Engineer: What is the target, and where does the binder sit?

Analyst: It is Cmr5, a bacterial protein of the type III-B CRISPR module. The site is a mostly helical surface with a nonpolar middle and charged edges. All structures and binding outcomes here come from computation, not measurement.

Engineer: The target sequence is: MKTRDQVRAERANALVTALKPETLEEYVGELRELPAMVVQSGIGPTLAFFKARSGPVRSTLYDHLSSWVCEIVFAEPKGDLLTLVMANPASKLMRAQEEALSLAAWLRRFAEARDPKARKS

The starting design, a 68-residue minibinder, is: SELPRRSQREAIRFLVYLLRNFPDEDDFSRDSIRRFAASGGARRFGIPLSEEDISDIAAALRIYRAAQ

Predicted starting complex, target first:
Amino acid sequence: MKTRDQVRAERANALVTALKPETLEEYVGELRELPAMVVQSGIGPTLAFFKARSGPVRSTLYDHLSSWVCEIVFAEPKGDLLTLVMANPASKLMRAQEEALSLAAWLRRFAEARDPKARKS
Amino acid sequence: SELPRRSQREAIRFLVYLLRNFPDEDDFSRDSIRRFAASGGARRFGIPLSEEDISDIAAALRIYRAAQ
Repeated sequence: MKTRDQVRAERANALVTALKPETLEEYVGELRELPAMVVQSGIGPTLAFFKARSGPVRSTLYDHLSSWVCEIVFAEPKGDLLTLVMANPASKLMRAQEEALSLAAWLRRFAEARDPKARKS
Repeated sequence: SELPRRSQREAIRFLVYLLRNFPDEDDFSRDSIRRFAASGGARRFGIPLSEEDISDIAAALRIYRAAQ
């Protein structure tokens, strides 16, 4: 039996493995800033900003977070995370934020392990 | 030449500032955001906003409002 965190890590590994290698540096960079943006400004405005940006890396990062959290927290695997966050009560927002940051931590860990510039400690 | 991450945090702070201080505004044009950023408002966040930041903020405001 797998814990939720094991399932989360497996999903994060699969998502990172599918990334084009040339996007890894930028993807890691976005993930390094994400926790501070969410804590400072809230998950809603942060998601709106990521969704608004046209770059393929930021769009991909939004989709990675959205697909997982919509499925796990909202039971809406076809949903859009920003829409669901804005339509739901504060208690679900807290859970959505916690889950998004937990996945992001695994995404960062796996992406750094594959990024040549991030491998040196 | 490399300020995108710091600028990104300040752009989101400015986005939140606009959402909180203009609650009745459904959509900010790029021109309105540009004018506000050129005034005293953007100085509160400690950086000048690039044209790319202004474009991203305008799109983010529209997306955020539509999701409410």

How do they meet?

Analyst: The binder's first helix lies across target M37, P45 and F49, with binder R9 forming a salt bridge to target E33. Its third helix covers target A48, A52 and M86, and binder D56 pairs with target R53.

Engineer: What does L15V+I63Y do, with a substitution in each of those helices?

Analyst: It is predicted to weaken binding. The shorter valine loses the leucine's contact with target P45, while the tyrosine keeps target K51 and A52 but leaves A48. Either loss of nonpolar packing could be responsible. The starting design remains the running best.

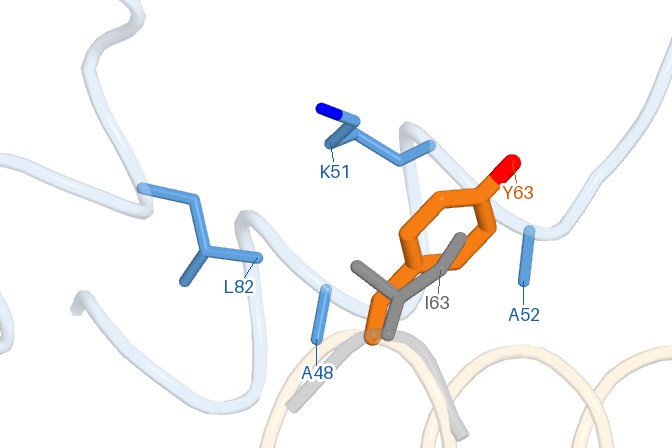
I63Y is shown with target A48, K51, A52 and L82, the old side chain in gray, the new in orange and target residues in blue. These views use one predicted model apiece and draw its polar contacts as dashes; the text follows the consensus of the predictions, so the two can differ.

Engineer: And I12F, in the first helix?

Analyst: This mutant is predicted to bind more tightly. Isoleucine touches target M37 and F49; phenylalanine keeps both and adds S41, P45 and T46. The broad ring probably covers this largely nonpolar patch more fully. Nearby, binder L15 shifts from target P45 to F49, and binder R5 gains a salt bridge to target E30. I12F becomes the running best.

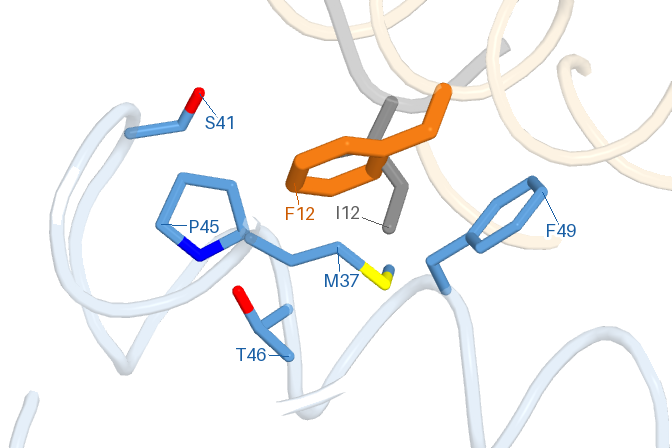
I12F is shown with target M37, S41, P45, T46 and F49.

Engineer: What about R5T+Q68N, near opposite ends of the binder?

Analyst: Predicted binding is weaker than for the running best. Binder R5 rests against target G29 and E33 and pairs with E30, whereas the short, neutral threonine makes no lasting contact. At the tail, asparagine only grazes target M86, which glutamine lies against. Lost reach and charge are plausible causes, though their shares are unknown. Neither substitution is kept.

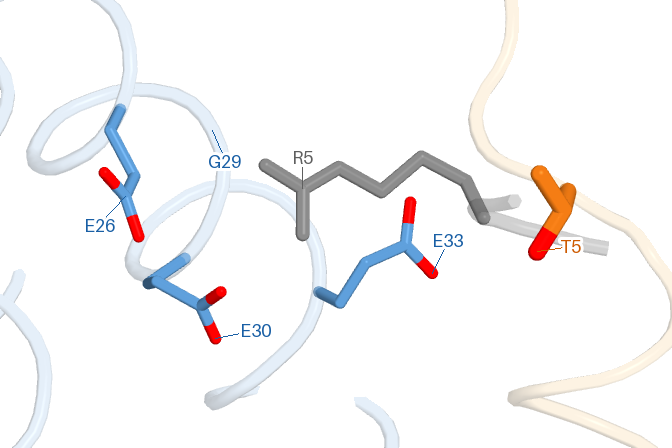
R5T is shown with target E26, G29, E30 and E33.

Engineer: How does Q8L+I63L fare?

Analyst: The pair is expected to enhance affinity. In the first helix, Q8 touches target F49 and hydrogen-bonds to R53. Leucine gives up that bond but lies against target E30, E33, F49 and R53, perhaps because the carbon stems of charged residues also offer nonpolar surface. L63 keeps target K51 and A52 while leaving A48.

Elsewhere, binder E52 and D56 gain salt bridges to target R58, and binder R5 loses its bridge to target E30. Neither substitution can take sole credit. Both join I12F in the running best.

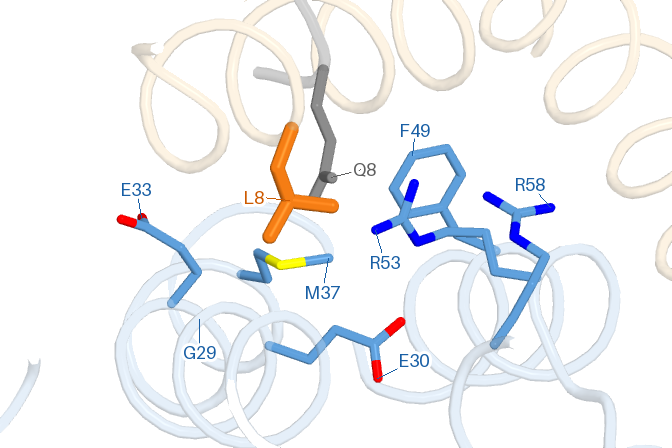
Q8L is shown with target E30, E33, M37, F49, R53 and R58.

Engineer: What happens with A59N, in the third helix?

Analyst: Predicted binding is essentially unchanged. Asparagine touches only target A52, as alanine does, and its amide finds no evident partner. The running best keeps alanine.

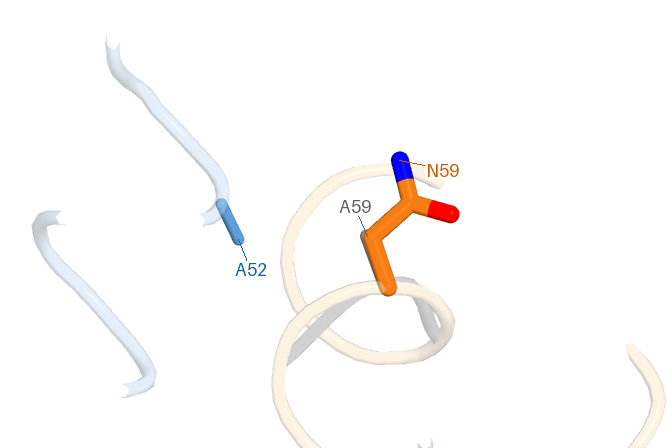
A59N is shown with target A52.

Engineer: And Y64F, further along that helix?

Analyst: It is expected to leave affinity about the same. Both rings lie against target G44, P45, A48 and M86, which suggests that the tyrosine's hydroxyl contributes little. Y64 stays.

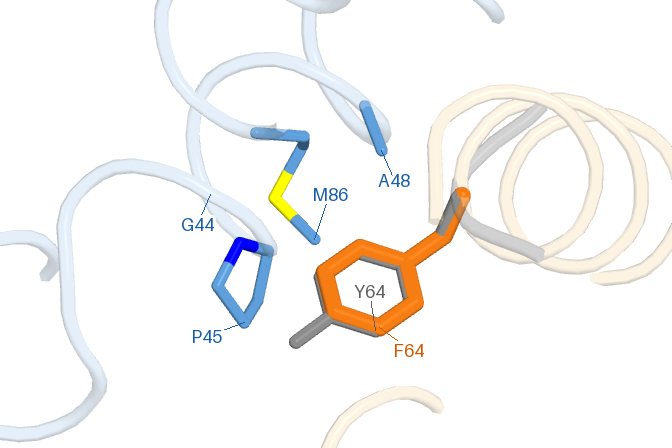
Y64F is shown with target G44, P45, A48 and M86.

Engineer: What does A59I do?

Analyst: The mutant is predicted to bind about as tightly as the running best. The larger hydrophobic side chain still meets only target A52, so its extra bulk apparently finds nothing to fill. It is not kept.

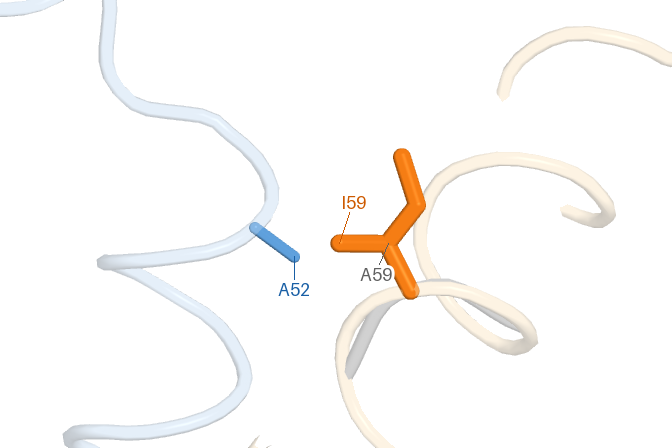
A59I is shown with target A52.

Engineer: How about D56N+A67L, both in the third helix?

Analyst: Predicted binding is much weaker. Binder D56 forms salt bridges with target R53 and R58; neutral asparagine still touches R53 but forms neither. Leucine at 67 adds target T83 to alanine's contacts with L82 and M86, while binder A60 loses target F49. The missing charge is a likely cause, but crowding by the leucine could also contribute. Both are dropped.

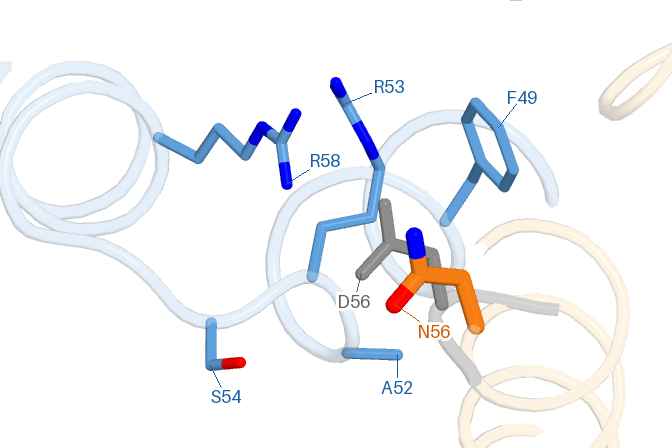
D56N is shown with target F49, A52, R53, S54 and R58.

Engineer: What about A11Q+L15F, in the first helix?

Analyst: There is no clear change in predicted binding. Glutamine touches target F49 as alanine does, and F15 adds target P45 to the leucine's contact with F49. Meanwhile binder A60 loses target A48 and F49, so gains and losses may cancel. The running best stands.

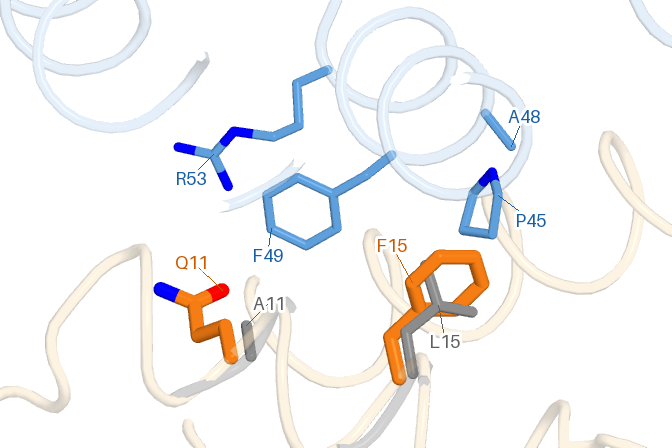
L15F and A11Q are shown with target P45, A48, F49 and R53.

Engineer: And D53E+A59E, in the third helix?

Analyst: Affinity is expected to hold roughly level. Binder position 53 has no persistent target contact with either acid, and E59 touches target A52 without forming a salt bridge. Added negative charge seems to offer little without a partner. Neither is carried forward.

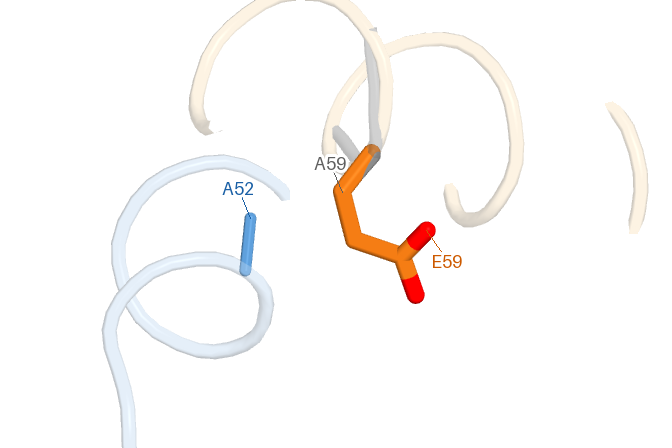
A59E is shown with target A52.

Engineer: What does L15F+F28I do?

Analyst: Predicted binding stays about where it is. F15 again touches target P45 and F49, and binder A60 again loses target A48. Position 28, in a binder loop, makes no regular target contact either way. In both mutants carrying F15, its wider contact brings no net predicted gain. The running best is unchanged.

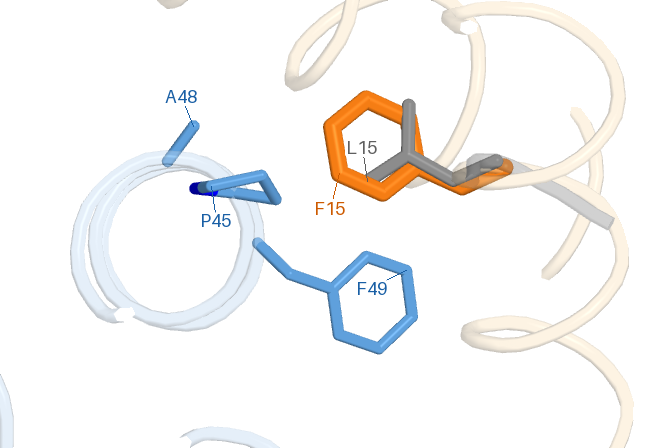
L15F is shown with target P45, A48 and F49.

Engineer: How does L8R+Y64L fare?

Analyst: It is predicted to weaken binding sharply. R8 forms a salt bridge with target E30 but gives up the leucine's packing against E33, F49 and R53. L64 keeps target P45, A48 and M86 but loses G44, and binder D56 loses its bridge to target R53. A new ion pair apparently cannot make up for these losses, though the two substitutions cannot be separated. Neither is kept.

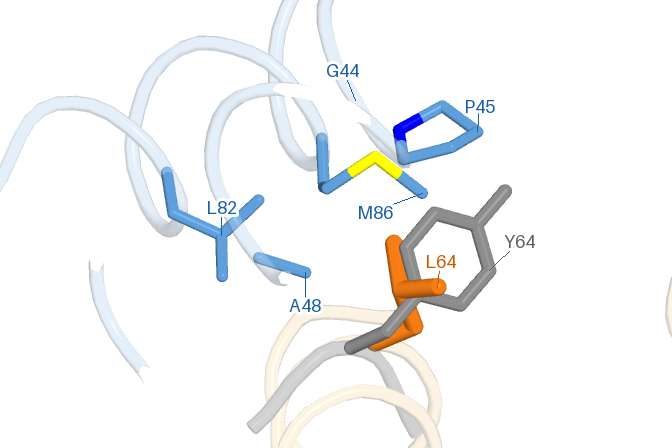
Y64L is shown with target G44, P45, A48, L82 and M86.

Engineer: And L8Q+F12L?

Analyst: This mutant is predicted to bind far more weakly. Q8 hydrogen-bonds to target R53 but lacks the leucine's contacts with E30, E33 and F49, and the binder's salt bridges to target R58 disappear. L12 touches the same target residues as phenylalanine, so the contacts reveal no cost there, although leucine may fill the space less well. L8 and F12 stay.

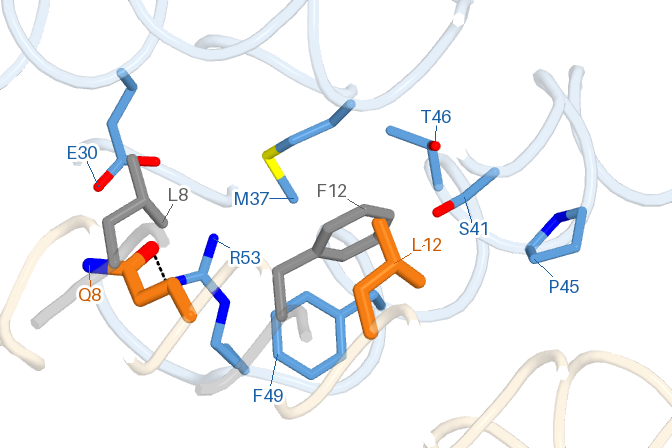
F12L and L8Q are shown with target E30, M37, S41, P45, T46, F49 and R53.

Engineer: What about F12I+A60I?

Analyst: The pair is expected to reduce affinity greatly. Going back to isoleucine at 12 loses target S41 and T46, consistent with the earlier predicted benefit of phenylalanine. I60, in the third helix, touches target A48 and F49 as alanine does, but binder L8 loses target E30 and E33. The bulkier residue at 60 may push the binder out of position. Both are discarded.

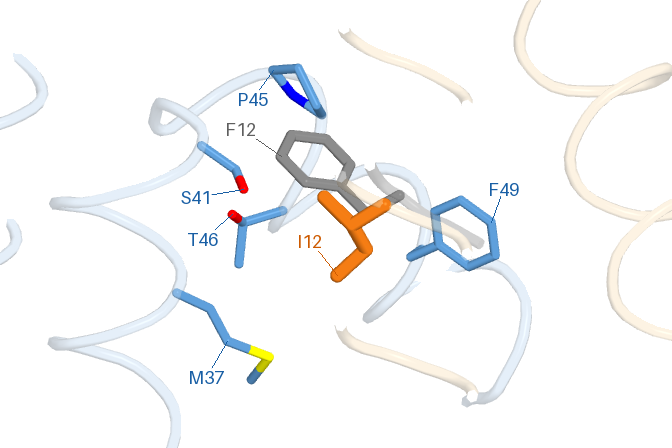
F12I is shown with target M37, S41, P45, T46 and F49, with the old binder laid onto the new pose.

Engineer: And L8Y+A60I?

Analyst: Predicted binding is far weaker, and the model cannot place the binder reliably, so the new contacts are unknown. L8 and A60 both adjoin target F49 in the running best, and enlarging them may overcrowd that area. Both mutants with I60 fare poorly, but each carries another substitution. This pair is not kept.

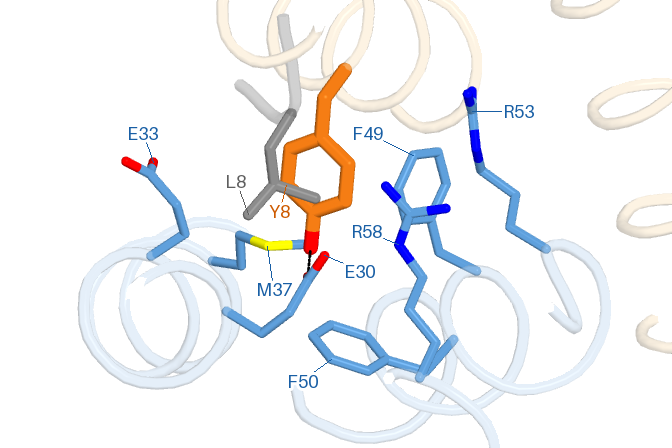
L8Y is shown with target E30, E33, M37, F49, R53 and R58.

Engineer: What does A59E do alone?

Analyst: It makes no appreciable difference to predicted binding. Like alanine, asparagine and isoleucine, glutamate touches only target A52, suggesting a tolerant position at the edge of the interface. Alanine stays.

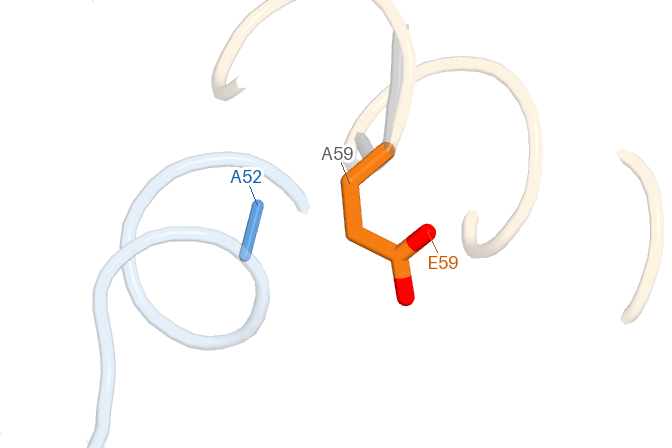
A59E is shown with target A52.

Engineer: Which design is best overall?

Analyst: The one carrying Q8L+I12F+I63L, which is predicted to bind much more tightly than the starting design, with a confidently modelled interface. Its sequence is: SELPRRSLREAFRFLVYLLRNFPDEDDFSRDSIRRFAASGGARRFGIPLSEEDISDIAAALRLYRAAQ

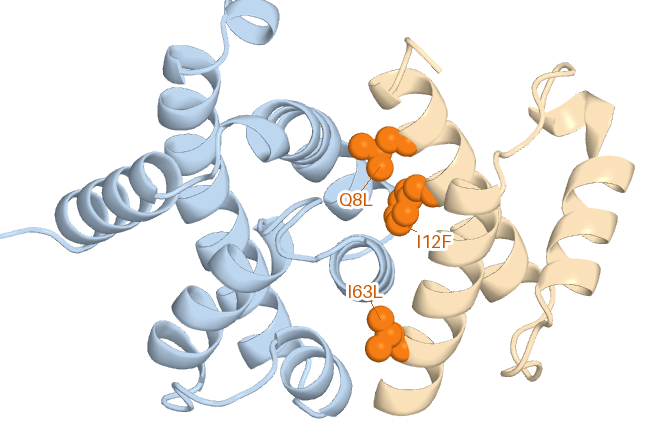
The final complex is shown with the target in pale blue, the binder in pale orange and side chains that differ from the start as orange spheres.

Engineer: So what does this target want from a binder?

Analyst: The predictions favor nonpolar packing around target F49 and P45, flanked by complementary charges. The clearest evidence is for phenylalanine at binder position 12. They also favor leucine at 8, introduced together with leucine at 63, and an aromatic ring at 64, where tyrosine and phenylalanine do equally well. At the edges, the best design sets binder R5 and R9 against target E33, and binder E52 and D56 against target R58, with D56 also bridging to target R53.

The predictions argue against polar residues at binder position 8, losing the charge at 5 or 56, shrinking 15 to valine, tyrosine at 63, and added bulk at 60 or 67, although each warning comes from paired substitutions. Binder position 59 accepts varied chemistry with no predicted gain.